Student: The target is bacterial L-rhamnose mutarotase: MKRVGFTLKVKPELIEEYKAHHANVWPEMLDALRRHGWHNYTLFMRDDGLLFGYVEVPESFEKALAGMATEEVNARWQAMMAPYFENLSGAYADQSMVQLEEVFHLD

The starting nanobody, numbered sequentially, is: QLQLVESGGGLVQAGGSMRLSCAASGFNENIVFGWHRQAPGKQRELVAKIYRDVGFYDDSVKGRFTISRDNTKNTVYLQMNSLKVEDTAVYYCAAGERRDGGVFKYWGQGTQVTVSS

Tutor: Every structure and binding effect here is computed rather than measured.

Student: What is the expected binding outcome of the first trial, the binder mutations Y51Q and G101A?

Tutor: Probably greatly diminished binding. Tyr51 in CDR2 rests on target Ala66 and Ala69, while Gly101 in CDR3 skims the target around Glu71. The variant has no reliable pose. Glutamine may cover those alanines poorly, or the added methyl at 101 may crowd the loop.

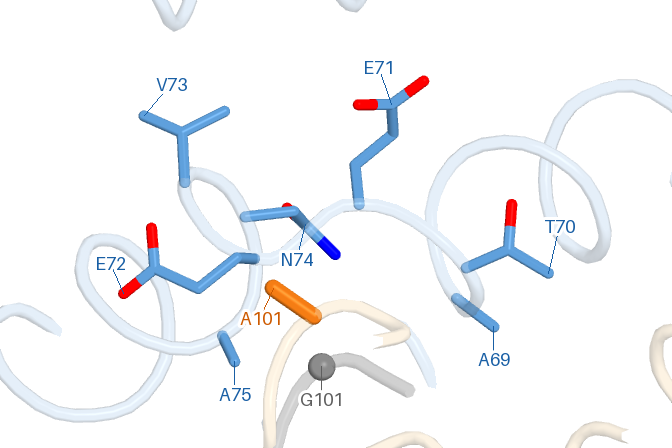
G101A laid onto the earlier pose near target Ala69 through Ala75, with the old side chain gray, the new orange and target residues blue. These views use one predicted model apiece and draw its polar contacts as dashes; the text goes by what most predictions agree on, which may be fewer bonds.

Student: Are N28S and G96A likely to hurt the interaction?

Tutor: Yes, they are predicted to hurt it. Neither original residue holds steady contact with the target, and the variant cannot be placed confidently, so contacts don't explain the loss.

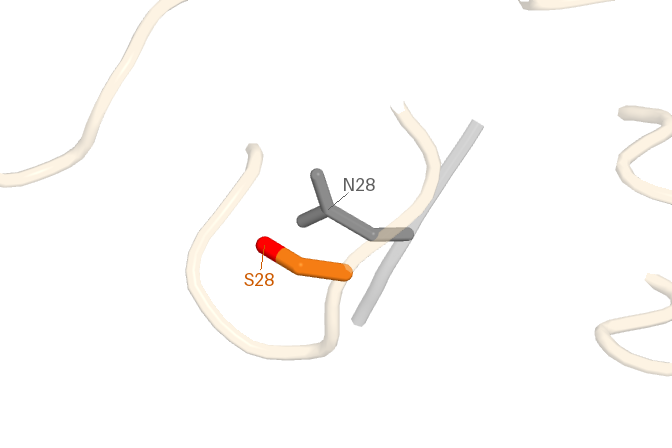
N28S, with no target residue close enough to draw.

Student: Any binding penalty from R98Y with G101A?

Tutor: Yes, a large predicted penalty. Arg98 in CDR3 lies against target Ala69 and Gln95 and forms a salt bridge with Asp94. Tyrosine cannot supply that positive charge, which may be why no dependable pose emerges, though G101A could also be responsible.

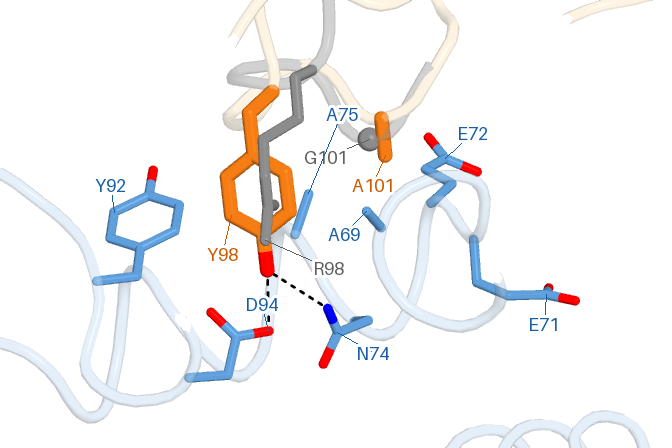
R98Y and G101A near target Ala69, Glu71, Tyr92 and Asp94.

Student: Do Y51N and V54Y make this a weaker binder?

Tutor: Yes, far weaker in the prediction. Binder Val54 sits against target Lys63 and Ala66, and Tyr51 covers Ala66 and Ala69. The new contacts are uncertain, but asparagine may leave the alanines uncovered, and tyrosine may be too bulky at 54.

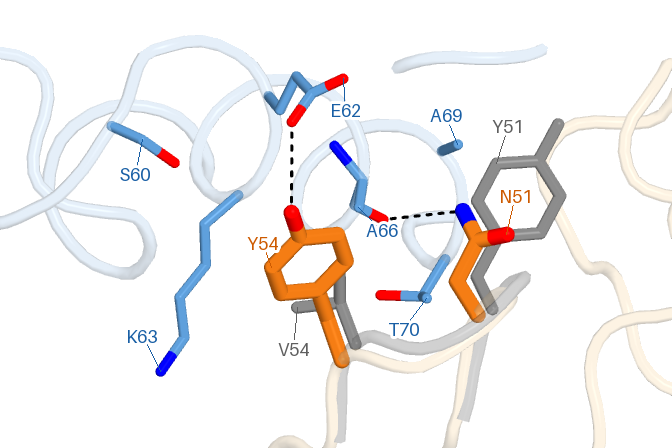
Y51N and V54Y near target Glu62, Lys63, Ala66 and Ala69.

Student: With V32P and Y51F, would you call the result stronger or weaker?

Tutor: Much weaker, as modelled. Val32 in CDR1 leans on target Thr70, and proline might distort the backbone there. Phenylalanine keeps the ring at 51 but drops its hydroxyl. No trustworthy pose results, and either mutation could be the cause.

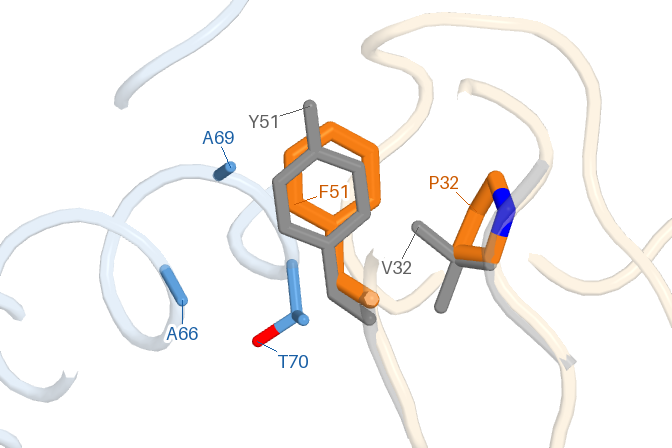
Y51F and V32P near target Ala66, Ala69 and Thr70.

Student: What outcome is expected from G101P and G102D?

Tutor: Diminished binding is expected. Both glycines only graze the target, as does the new Pro101, but Asp102 brings a negative charge near target Glu72. Repulsion or a stiffer loop may outweigh the gains elsewhere, which include a salt bridge from binder Lys49 to target Glu71.

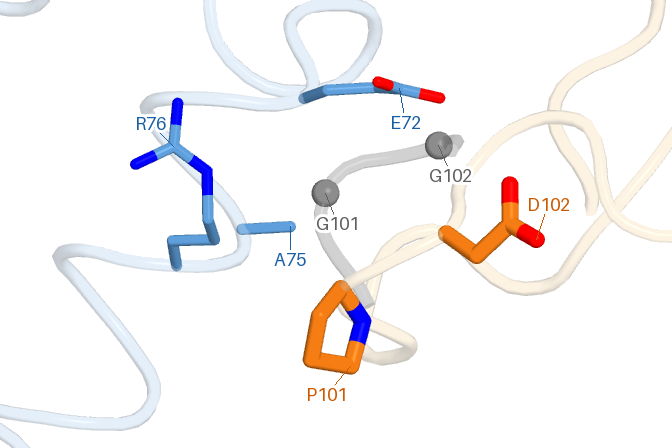
G101P and G102D near target Glu72, Ala75 and Arg76, with the old binder laid onto the new pose.

Student: Are V54I and R99L likely to hurt the interaction?

Tutor: No, they are predicted to help. The larger Ile54 keeps valine's contacts and also reaches target Glu62. Leu99 preserves arginine's backbone hydrogen bond to target Tyr92 and now nestles against Ala91 and Tyr92. Added nonpolar contact at either site may account for the gain. Both mutations enter the working design.

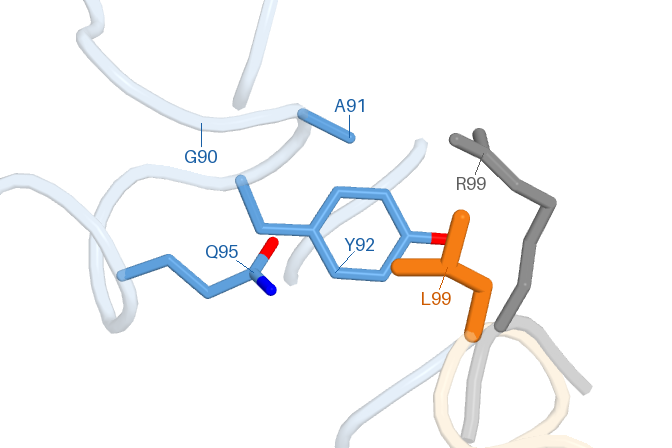
R99L near target Gly90, Ala91, Tyr92 and Gln95.

Student: Any penalty from N30Y and V32I?

Tutor: Yes, a computed penalty. Asn30 in CDR1 has no stable partner, and Tyr30 only brushes target Gln95. Ile32 meets target Thr70 just as valine does, so the contacts offer no clear explanation.

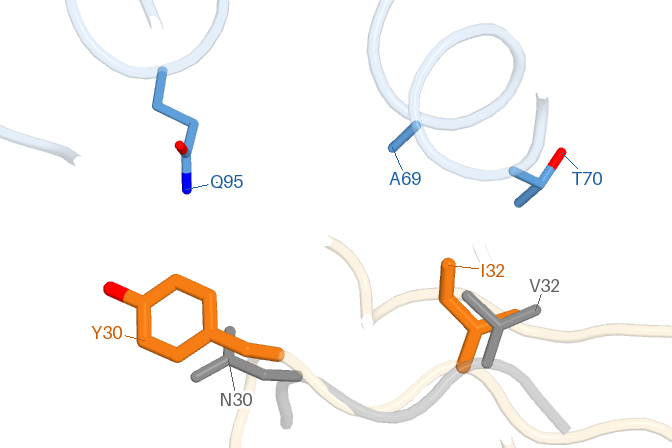
V32I and N30Y near target Ala69, Thr70 and Gln95.

Student: Do F56Y and G102N weaken the binder?

Tutor: Yes, predicted binding is far weaker. Phe56 in CDR2 spans target His36, Lys63, Ala66 and Gly67, while Gly102 just reaches target Ala69. The variant finds no convincing pose. A hydroxyl may fit poorly at 56, or CDR3 may need glycine's flexibility.

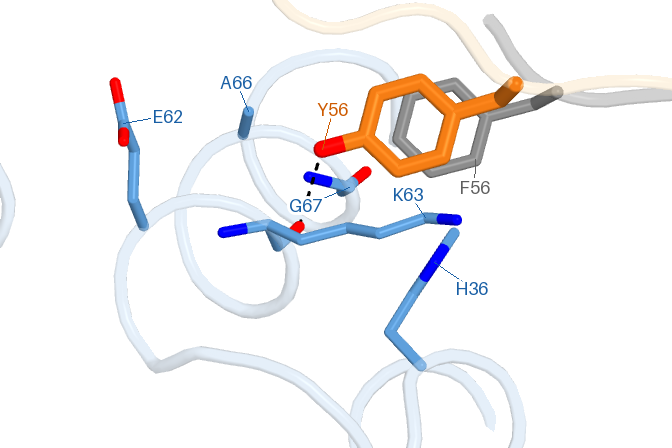
F56Y near target His36, Lys63, Ala66 and Gly67.

Student: Would V32I with G101P give a stronger or weaker binder?

Tutor: Much weaker, by prediction. In the working design, Gly101 shares a backbone hydrogen bond with target Glu71. That bond disappears with proline, which has no amide hydrogen and restricts the backbone. Binder Leu99 also leaves target Ala91. Ile32 stays on target Thr70, and a new salt bridge from Lys49 to target Glu71 apparently cannot compensate.

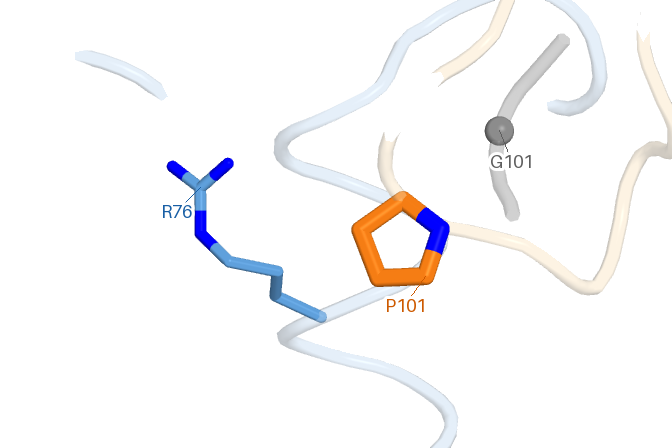
G101P near target Arg76, with the old binder laid onto the new pose.

Student: What should I expect from N30Y with G101P?

Tutor: Sharply diminished binding is predicted. Tyr30 hardly meets target Gln95, and Pro101 again forfeits the bond to target Glu71. Binder Arg98 loses target Gln95, and Leu99 loses target Ala91 and its hydrogen bond to Tyr92, suggesting that proline unsettles CDR3.

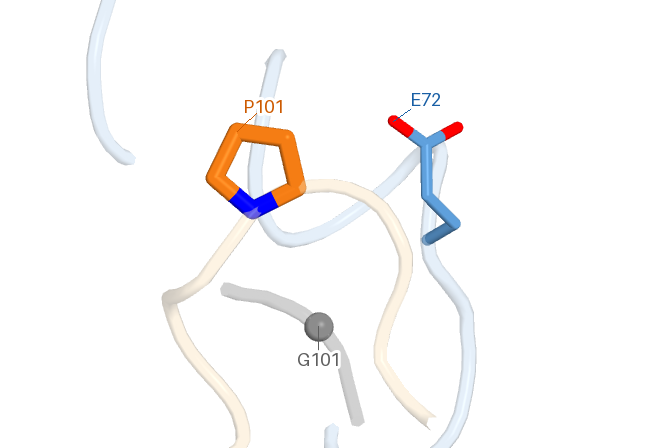
G101P near target Glu72, with the old binder laid onto the new pose.

Student: Are L99D and D100E likely to hurt?

Tutor: Yes, the prediction says so. Asp99 keeps the backbone hydrogen bond to target Tyr92 but gives up leucine's packing against Ala91 and Tyr92, which is plausibly the cost. Glu100, like aspartate, only skims target Glu72 and Ala75.

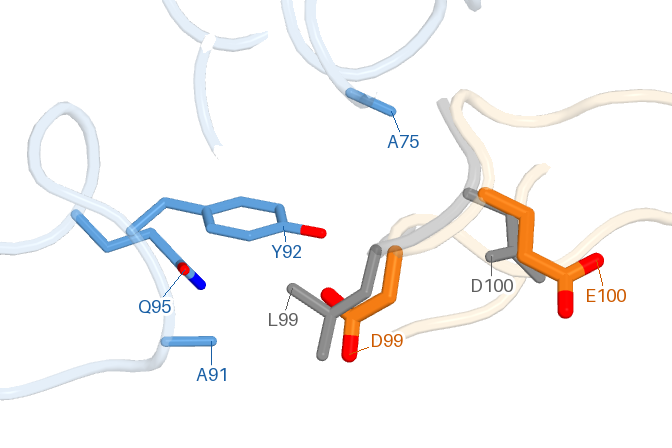
L99D and D100E near target Ala75, Ala91 and Tyr92.

Student: Any binding penalty from D53S and L99V?

Tutor: Yes, a heavy one is predicted. Binder position 53 makes no lasting contact either way. Val99 only grazes target Ala75 and Tyr92, losing both leucine's packing and its backbone hydrogen bond. Valine may be too short here, though this trial doesn't isolate it.

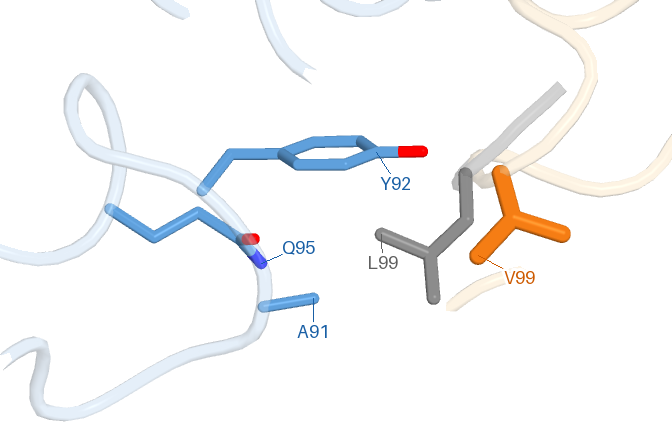
L99V near target Ala91, Tyr92 and Gln95.

Student: Do N30Y and F104K make this a weaker binder?

Tutor: No, a stronger one, as modelled. Tyr30 now settles against target Gln95, while position 104 has no steady contact before or after. Binder Arg98 shifts from target Ala69 and Gln95 to Ala75 and Gln78, Phe56 gains target Thr70, and Leu99 loses target Ala91. N30Y also appears in losing pairs, so it cannot take sole credit. Both mutations join the working design.

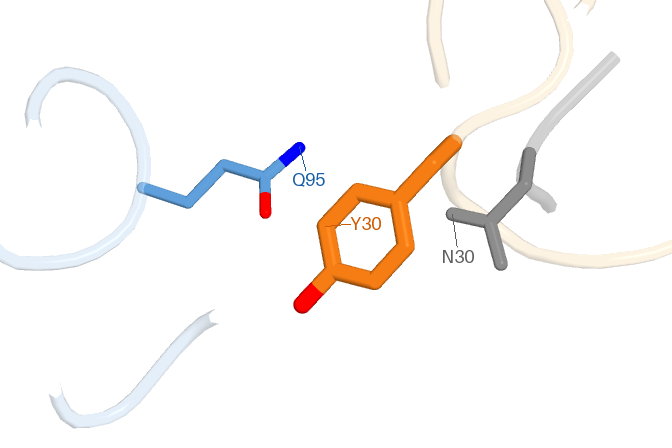
N30Y near target Gln95.

Student: With Y30F and V103I, is the result stronger or weaker?

Tutor: Weaker, by prediction. Phe30 still rests on target Gln95. Ile103 trades valine's packing against target Glu72 for a backbone hydrogen bond to it and contact with Ala75. Meanwhile Phe56 loses target Thr70 and Arg98 loses target Ala75 and Gln78, which may outweigh the new contacts.

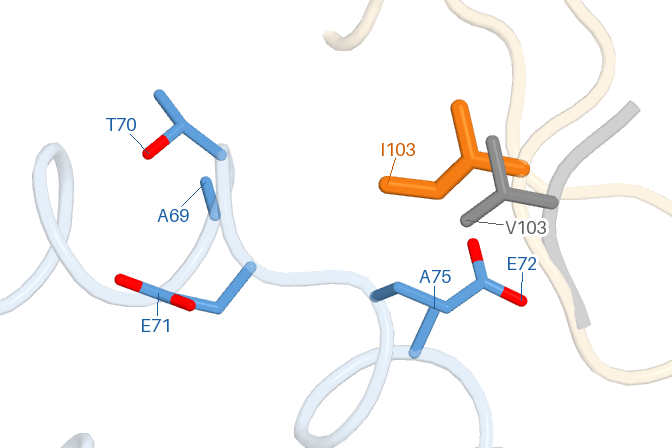
V103I near target Glu71, Glu72 and Ala75.

Student: What is the expected outcome of Y30N and I54V?

Tutor: Greatly diminished binding is expected from restoring these starting residues. Asn30 hydrogen-bonds to target Gln95 instead of lying against it, Val54 no longer reaches target Glu62, and Arg98 loses target Gln78. The larger side chains seem to matter, though their shares cannot be separated.

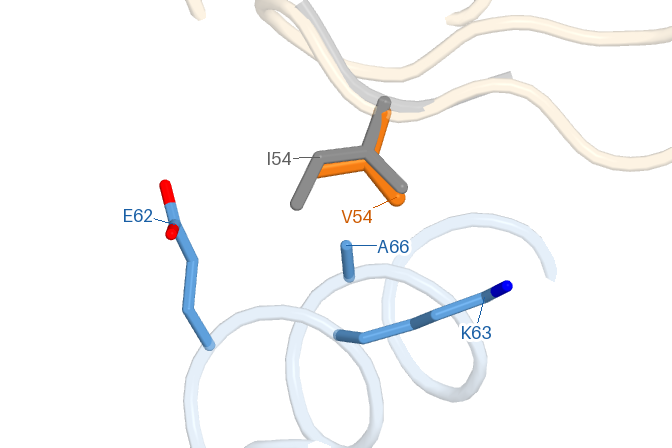
I54V near target Glu62, Lys63 and Ala66.

Student: Which design is best overall?

Tutor: The one carrying N30Y, V54I, R99L and F104K, which has a confidently modelled interface and is predicted to bind far better than the start: QLQLVESGGGLVQAGGSMRLSCAASGFNEYIVFGWHRQAPGKQRELVAKIYRDIGFYDDSVKGRFTISRDNTKNTVYLQMNSLKVEDTAVYYCAAGERLDGGVKKYWGQGTQVTVSS

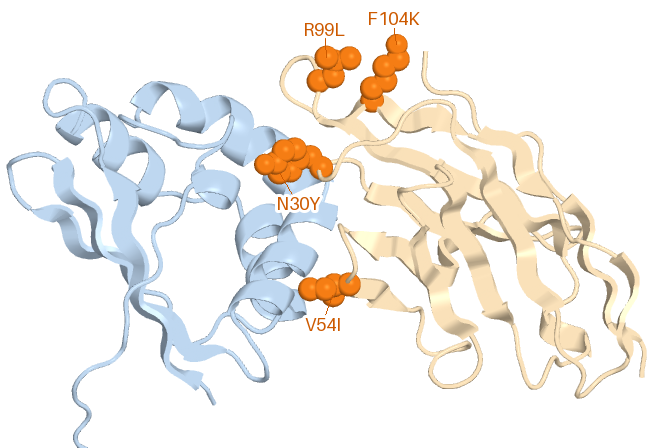
The final complex, with the target pale blue, the binder pale orange and side chains that differ from the start as orange spheres.

Student: What does this target want from a binder?

Tutor: The predictions favor aromatic and nonpolar cover for the target's helical stretch from Glu62 to Thr70, supplied by binder Tyr51, Ile54, Phe56 and Val32, with Lys49 hydrogen-bonding to target Thr70. They favor positive charges facing acids: binder Arg98 pairs with target Asp94, and Lys105 with target Glu72, where binder Val103 also rests. Tyrosine at 30 covers target Gln95 and is favored alongside lysine at 104. Leucine fares best at 99, although its contacts do not persist in the final interface.

The predictions disfavor replacing binder Gly101 or Gly102, placing an acid near target Glu72, shortening Leu99, or changing Val32 or Tyr51. Each of those warnings comes from paired mutations, so the blame on any one residue remains an inference.